# Editing a nanobody against a bacterial adenylate kinase

An aspartate sat on a loop at one end of our site, offering its charge beside a helical surface of tyrosines, isoleucines and polar side chains. The target was adenylate kinase from a Paracoccaceae bacterium, and the binder was a nanobody, numbered sequentially here.

Target sequence: MSPKVPQLFLISGLPRTGKNRAGAILSNHFNGDHFALSDILKKETHKYYGLSEDLSIFHFENNKDIPNEAFDGLTPREAYINYSETIIKPKFGKSHLGELVLKRVMNNKNQRKPSIISGVGFIEEVLPLIKCVGPVHTIHLIITRDDYQQSQLVDSRQNLNLKAEGVAELTIGPADEVDFIARVERFISKHFGTSPLFLDNK

Starting nanobody: QVQLQESGGGLVQAGGSLRLSCVASGRISSSYTLVWFRQAPGKERKFVAAIHRRRDNYAESVKGRFTISRDNAKNTVHLQMNSLKPEDTAVYYCHSFSLRLRERYWGKGTQVTVSS

Predicted complex (target, then binder):
Amino acid sequence: MSPKVPQLFLISGLPRTGKNRAGAILSNHFNGDHFALSDILKKETHKYYGLSEDLSIFHFENNKDIPNEAFDGLTPREAYINYSETIIKPKFGKSHLGELVLKRVMNNKNQRKPSIISGVGFIEEVLPLIKCVGPVHTIHLIITRDDYQQSQLVDSRQNLNLKAEGVAELTIGPADEVDFIARVERFISKHFGTSPLFLDNK
Amino acid sequence: QVQLQESGGGLVQAGGSLRLSCVASGRISSSYTLVWFRQAPGKERKFVAAIHRRRDNYAESVKGRFTISRDNAKNTVHLQMNSLKPEDTAVYYCHSFSLRLRERYWGKGTQVTVSS
Repeated sequence: MSPKVPQLFLISGLPRTGKNRAGAILSNHFNGDHFALSDILKKETHKYYGLSEDLSIFHFENNKDIPNEAFDGLTPREAYINYSETIIKPKFGKSHLGELVLKRVMNNKNQRKPSIISGVGFIEEVLPLIKCVGPVHTIHLIITRDDYQQSQLVDSRQNLNLKAEGVAELTIGPADEVDFIARVERFISKHFGTSPLFLDNK
Repeated sequence: QVQLQESGGGLVQAGGSLRLSCVASGRISSSYTLVWFRQAPGKERKFVAAIHRRRDNYAESVKGRFTISRDNAKNTVHLQMNSLKPEDTAVYYCHSFSLRLRERYWGKGTQVTVSS
């Protein structure tokens, strides 16, 4: 009611910082639609390898590093990497995963339901989505834990920065902290307000 | 470590065929993905076809006209190009990607010129 809720939430951060949990908590709070881009990759990879459409995209997650005949002898992890690196990026482009979810994000926008997307690794993946809803309606949350950041200093995905795209950006602690929602709401109130922040008359 | 050598390029009239070959100096294991790319003058390098084990994939612009194949006994990858068009004119590169090493290897390229 009071704050204007962003239409697109993009969540990044190092592994094991609780990005998916953060997405779920935000989705429950703002009545949004939460999903991970990595889930889209898994679905497309399963389709490429001829796996049943009824198979859960999480089917292989407990055996991700065990060779599997469903993937021609690759481990599931290797299959997802191979498809991304040799088919998706070269054939369809670096923005392909974002393009695959454009219709979903547009439908959410039309229903005034926020899209909450976790597992964002590269700017190119999300540029189509930011263009669709507008950077002024987009928030980027960077989830951190100090102990994880020190152990992962060389991971290039921790360097994702969307400020140059005009996107409001908040670095924030994990969603299991009691004040997580309150800090997100304060940031939203400050940058999105109840009045249009992007009209010249204010 | 792995060196790739393309051959079979040349000048051909539109509607014609060419068969490109790519021979590797090191053993290409079944975990390698073999890819053909092409680069037209002034353009970025673009995907043409890929083969990993027994699965193949094609750019839409070449689907039905080009066929990628692999001969592991001869350590060779082929690209059969039929119904060639002037827009197929490019330098064609053989490329391999090692999943285990996360390493990429490139050939020097072979010129294909399709005259109208």

Every structure and outcome you will meet was computed, and none was measured at the bench. Each variant was compared with its parent, the best design up to that point. Edited residues always belong to the binder, and the partners they touch to the target.

## Ala50→Gly and Arg55→Gly

We began in CDR2. Ala50 grazed Thr86 and Ile87, while Arg55 lay against Tyr48 and Tyr49 and formed a salt bridge with that aspartate, Asp72. With glycine at both positions, the predicted hold was much looser. No reliable pose emerged. Losing arginine's reach and charge was a plausible cause, though the edits came together.

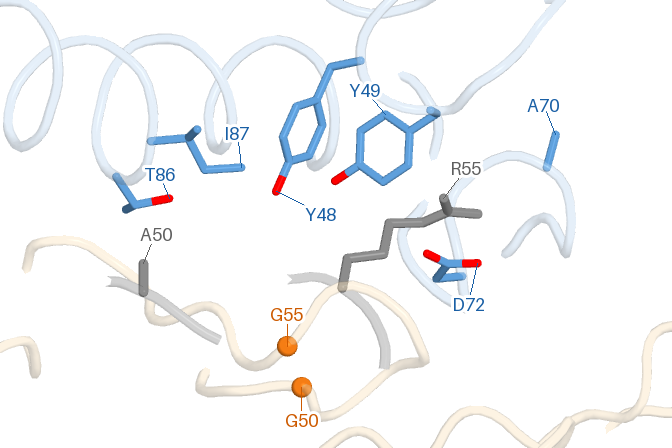
Arg55→Gly and Ala50→Gly near target Tyr48, Tyr49, Asp72, Thr86 and Ile87, with old side chains gray, new ones orange and target residues blue. The close-ups each come from a single predicted structure, whose polar contacts are dashed; the text counts only contacts that most of the models share.

## His52→Leu

His52, also in CDR2, rested on Leu74. It seemed that leucine left predicted affinity far lower. The complex could not be placed with confidence, and the old contact did not explain why.

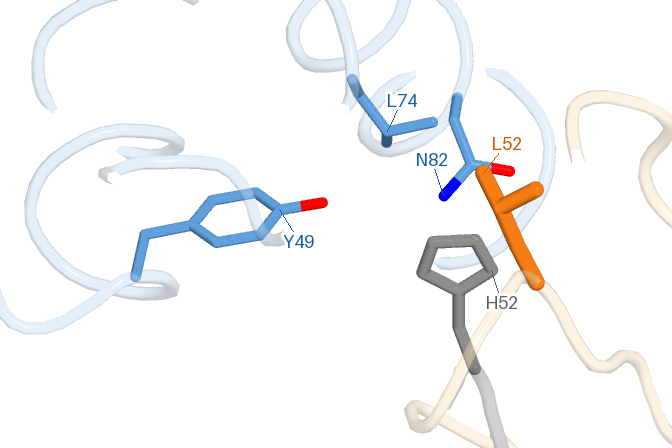
His52→Leu beside target Tyr49, Leu74 and Asn82.

## Asn57→Met

Asn57, further along CDR2, touched Ile87 and hydrogen-bonded to Lys91. With methionine, predicted affinity was severely compromised. The pose became uncertain, perhaps because methionine is a poor substitute for an amide that accepts hydrogen bonds.

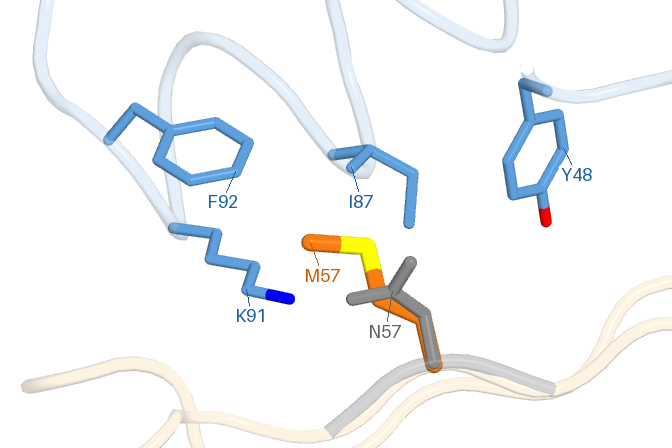
Asn57→Met, laid onto the parent's pose, near target Ile87 and Lys91.

## Thr33→Pro, Ala59→Ser and Leu99→Arg

Thr33 in CDR1 hydrogen-bonded to Asn82 and touched Thr86. Ala59 had no steady partner, and Leu99 in CDR3 nestled against Leu74, Ile81 and Asn82. The short version: likely much worse binding. No dependable pose remained. Losing the hydroxyl or pushing charge into a greasy patch could each have hurt.

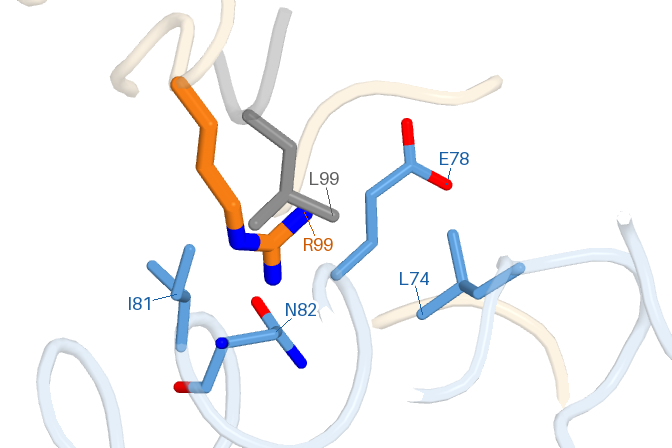
Leu99→Arg, laid onto the parent's pose, near target Leu74, Ile81 and Asn82.

## Arg55→Trp, Asn57→Tyr and Leu99→Phe

Aromatic rings replaced Arg55's bridge to Asp72, Asn57's bond to Lys91 and Leu99's fit against Leu74 and Ile81. The modelled grip loosened greatly. Placement was unreliable, possibly from added bulk, lost polar bonds or both.

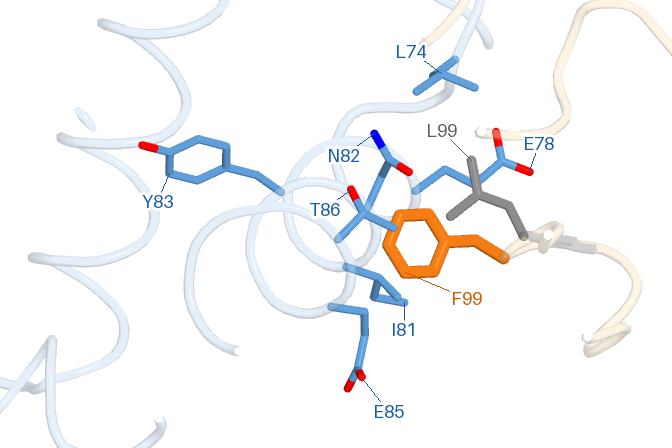
Leu99→Phe, laid onto the parent's pose, near target Leu74, Ile81 and Asn82.

## Arg104→His

Arg104 in CDR3 held Glu85 through a salt bridge and a hydrogen bond to its backbone. Histidine appeared to leave predicted affinity higher, and this variant became the parent. His104 only brushed Glu85, while the binder's Leu99 gained contact with Glu78. Perhaps the loop settled better; the contacts alone hardly explained the gain.

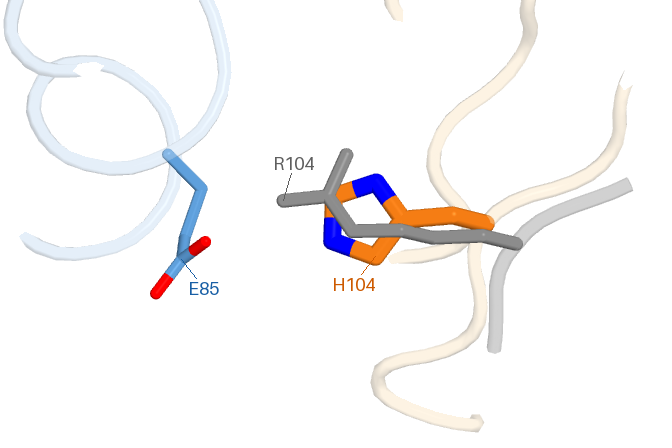
Arg104→His beside target Glu85.

## Thr33→Arg and Leu99→Phe

Thr33 bonded to Asn82, and Leu99 sat among Leu74, Glu78, Ile81 and Asn82. Computed affinity for the pair was badly compromised. There was no trustworthy pose. Both replacements were larger, so crowding around the target's Asn82 was one possibility.

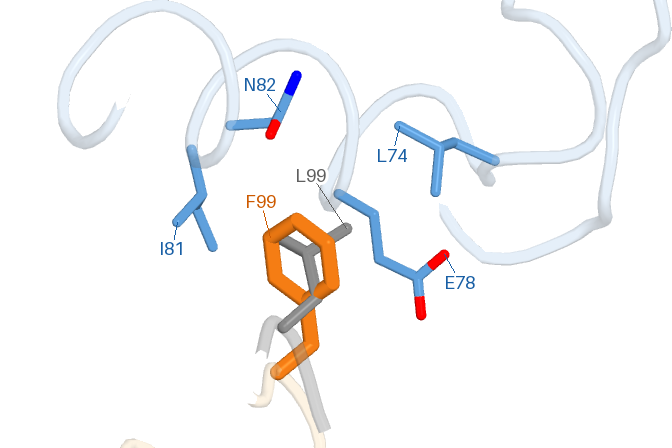
Leu99→Phe near target Leu74, Glu78, Ile81 and Asn82.

## His52→Leu and Leu99→Ile

In this parent His52 touched Tyr49 and Leu74, and Leu99 kept those same neighbors. In short, binding was predicted to be better, and both edits were carried forward.

Leu52 met Leu74 and Asn82, while Ile99 kept Glu78 and Asn82. The binder's Arg53 reached Leu74, and its Arg54 gained a salt bridge to Glu69. Remember that His52→Leu had fared badly alone. Its value apparently depended on Ile99, His104 or both, perhaps through repacking around the target's Leu74.

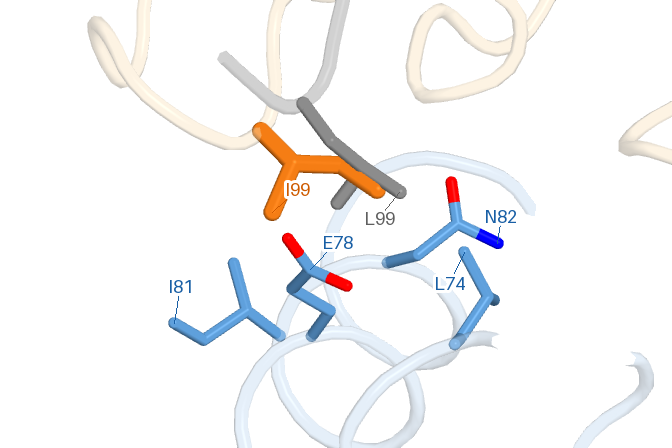
Leu99→Ile near target Leu74, Glu78, Ile81 and Asn82.

## Ala50→Ser, Leu52→Asn and Arg53→Leu

Ala50 skimmed Thr86 and Ile87, Leu52 lay on Leu74 and Asn82, and Arg53 bonded to Asp72's backbone. The predicted hold became much looser. Asn52 found a hydrogen bond to Tyr49, but Leu53 merely leaned on Asp72, and the binder's Arg54 lost Glu69. The new bond probably could not repay the weakened grip on this acidic loop.

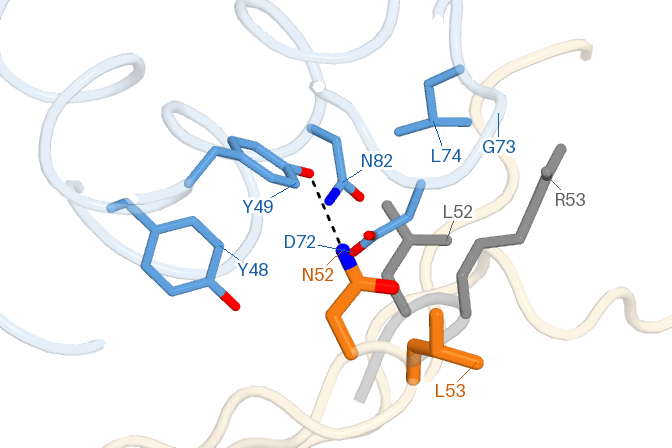
Leu52→Asn and Arg53→Leu near target Tyr49, Asp72, Leu74 and Asn82.

## Ser29→Asp, Leu101→Thr and Arg102→Glu

Of these, only Arg102 in CDR3 had a steady partner, Ile81. The edits seemed to leave predicted affinity about where it was, so the parent stayed. Glu102 still touched Ile81, suggesting a contact that needed the side chain's carbon stem more than its charge.

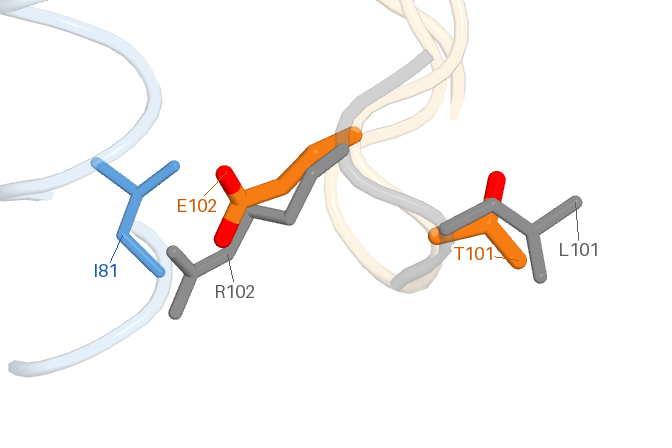
Arg102→Glu and Leu101→Thr with target Ile81.

## Thr33→Phe

Thr33 still bonded to Asn82 and touched Thr86. With phenylalanine, predicted affinity was compromised. The ring reached Leu74 and Asn82, but the hydrogen bond vanished, and CDR3 lost contacts with Ile81, Glu85 and Thr86. A small hydroxyl-bearing residue apparently suited this spot better.

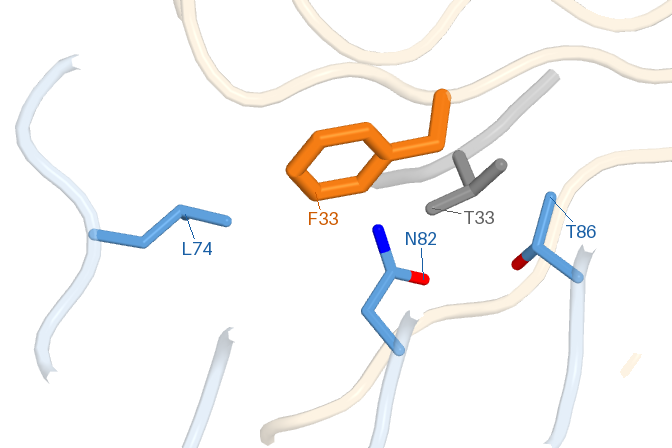
Thr33→Phe near target Leu74, Asn82 and Thr86.

## Thr33→His, Arg55→His and His104→Lys

Thr33 bonded to Asn82, Arg55 bridged to Asp72, and His104 by now hydrogen-bonded to Glu85. The short version: likely far worse binding. No convincing pose formed. Histidine, shorter than arginine and mostly neutral, would struggle to keep the bridge, though any of the edits might have contributed.

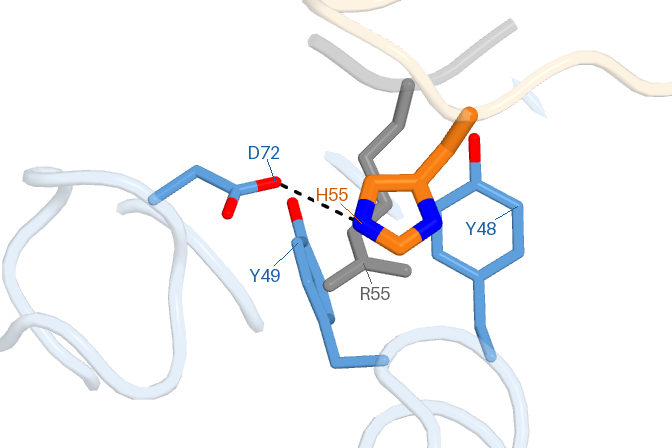
Arg55→His near target Tyr48, Tyr49 and Asp72.

## Tyr58→Asp

Tyr58 in CDR2 bonded to Lys91 through its own backbone. With aspartate, the computed hold was looser. That bond survived, but the binder's Leu52 traded Leu74 for Ile87. The ring may have helped position CDR2 indirectly.

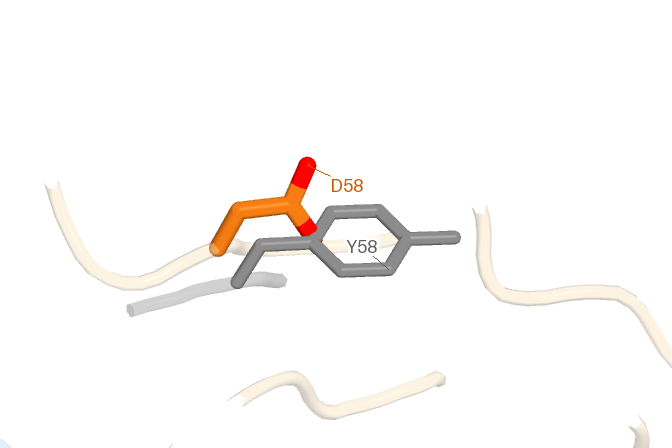
Tyr58→Asp, with no target residue close enough to draw.

## Arg54→Gln, Arg55→Tyr and Phe97→Ile

Arg54 bridged to Glu69 and Asp72, Arg55 bridged to Asp72, and Phe97 in CDR3 covered Ile81, Glu85 and Thr86. These edits appeared to leave predicted affinity far lower. The pose was unresolved, plausibly because positive charge had been withdrawn from the acidic loop, although the missing Phe97 ring could also have mattered.

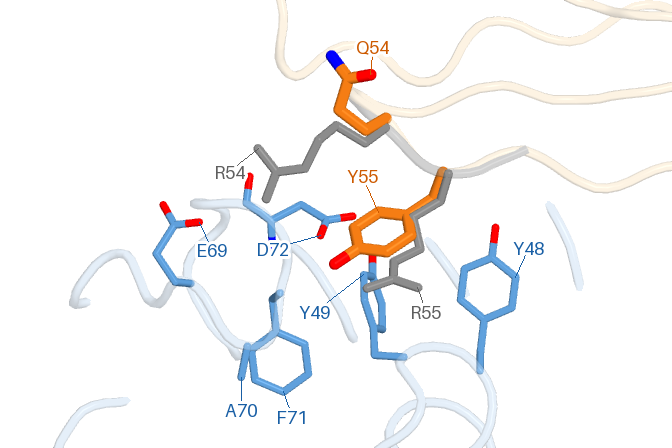
Arg55→Tyr and Arg54→Gln, laid onto the parent's pose, near target Tyr48, Tyr49, Glu69 and Asp72.

## Arg53→Gly, Arg54→Ile and Arg55→Asn

Together these arginines engaged Asp72, with Arg54 also reaching Glu69. Modelled affinity was heavily compromised. Asn55 hydrogen-bonded to Tyr48, but Gly53 and Ile54 scarcely reached Asp72, and the salt bridges were gone. Neutral contacts were apparently no replacement for paired charges.

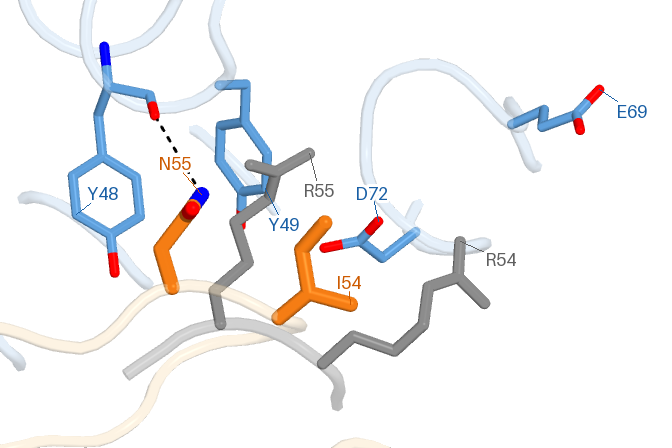
Arg55→Asn and Arg54→Ile near target Tyr48, Tyr49, Glu69 and Asp72.

## Ser31→Asn and Arg102→Glu

Ser31 in CDR1 had no lasting contact, and Arg102 rested on Ile81. In brief, the prediction was essentially no change, and the parent was kept. Asn31 grazed Leu74 and Glu78, probably too lightly to matter, while Glu102 retained Ile81.

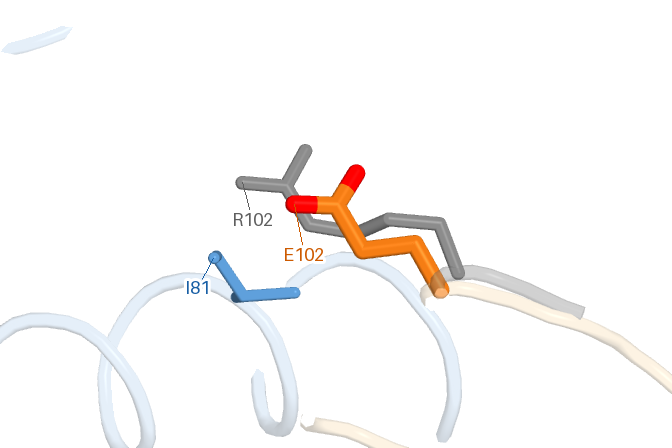
Arg102→Glu beside target Ile81.

## Ser30→Gly, Ser98→Arg and Arg102→Glu

Neither serine, in CDR1 or CDR3, touched the target steadily, and Arg102 lay on Ile81. The predicted hold was tighter, and all these edits were carried forward.

Gly30 brushed Leu74, Arg98 had no steady partner, and Glu102 kept Ile81 despite nearing the like-charged Glu85. The binder's Ile99 gained Ile81, while its His104 lost the bond to Glu85. Since Arg102→Glu had appeared in variants that made no difference, the serine edits may have helped by adjusting the loops, but neither was tested alone.

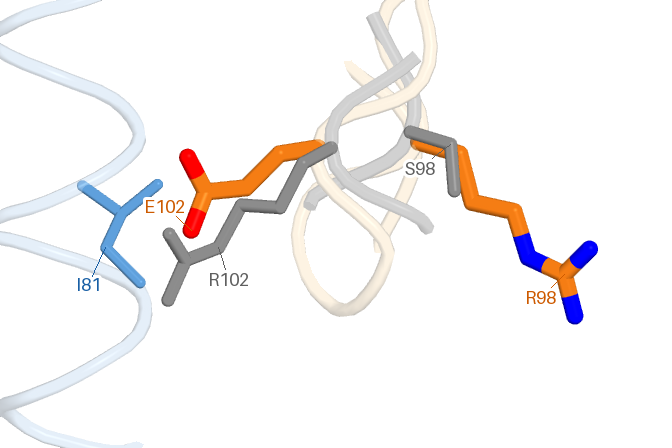
Arg102→Glu and Ser98→Arg with target Ile81.

## Arg54→Thr, Phe97→Leu and Ile99→Ala

Arg54 paired with Glu69 and Asp72, Phe97 covered Ile81, Glu85 and Thr86, and Ile99 met Glu78, Ile81 and Asn82. Shrinking them seemed to leave predicted affinity much lower. Thr54 lost the bridges, Leu97 lost Ile81, and Ala99 kept only Ile81. Lost charge and thinner packing probably both played a part.

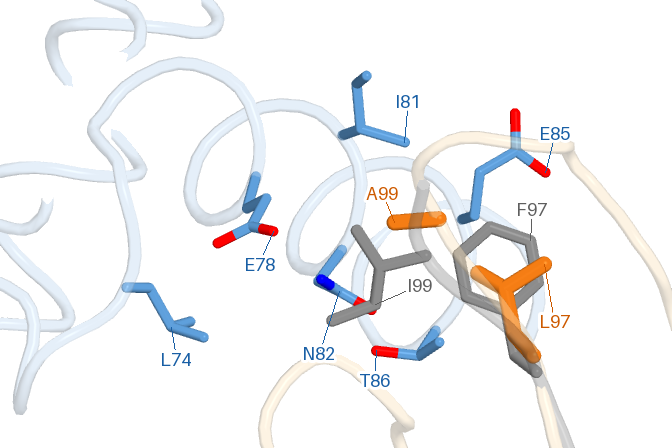
Phe97→Leu and Ile99→Ala near target Glu78, Ile81, Asn82, Glu85 and Thr86.

## What this target wants

The best design carried Ser30→Gly, His52→Leu, Ser98→Arg, Leu99→Ile, Arg102→Glu and Arg104→His. Its interface was modelled with confidence, and it was predicted to bind far better than the start.

Final nanobody: QVQLQESGGGLVQAGGSLRLSCVASGRISGSYTLVWFRQAPGKERKFVAAILRRRDNYAESVKGRFTISRDNAKNTVHLQMNSLKPEDTAVYYCHSFRIRLEEHYWGKGTQVTVSS

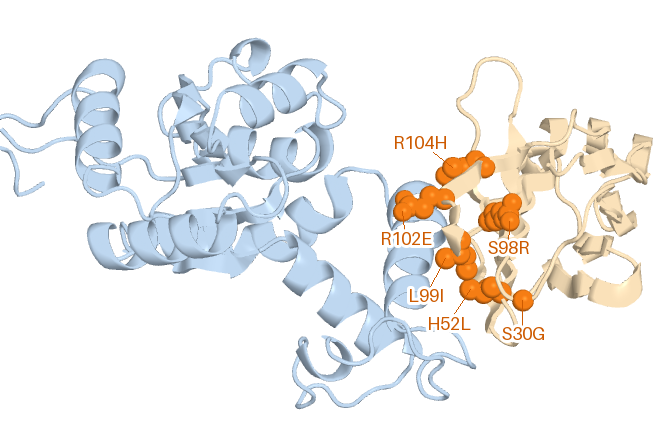
The final complex, with the target pale blue, the binder pale orange and side chains that differ from the start as orange spheres.

The predictions favored arginines at binder positions 53 to 55, facing the target's Glu69 and Asp72, with Arg55 also lying along Tyr48 and Tyr49. Every variant that replaced any of them fared far worse, though always alongside other edits.

Across the target's Leu74, Ile81, Asn82 and Thr86, the predictions favored fitted hydrophobic residues, Leu52 together with Ile99 and Phe97, beside the small, hydrogen-bonding Thr33. Near the target's Lys91, they favored keeping binder Asn57 and Tyr58. The binder's Arg100 bridged to Glu78, and its framework Phe37 and Phe47 covered Pro90, but those residues were never edited.

Binder positions 102 and 104 did not need arginine. What the predictions discouraged was bulk at binder position 33, large departures in size at 99, and stripping positive charge from CDR2.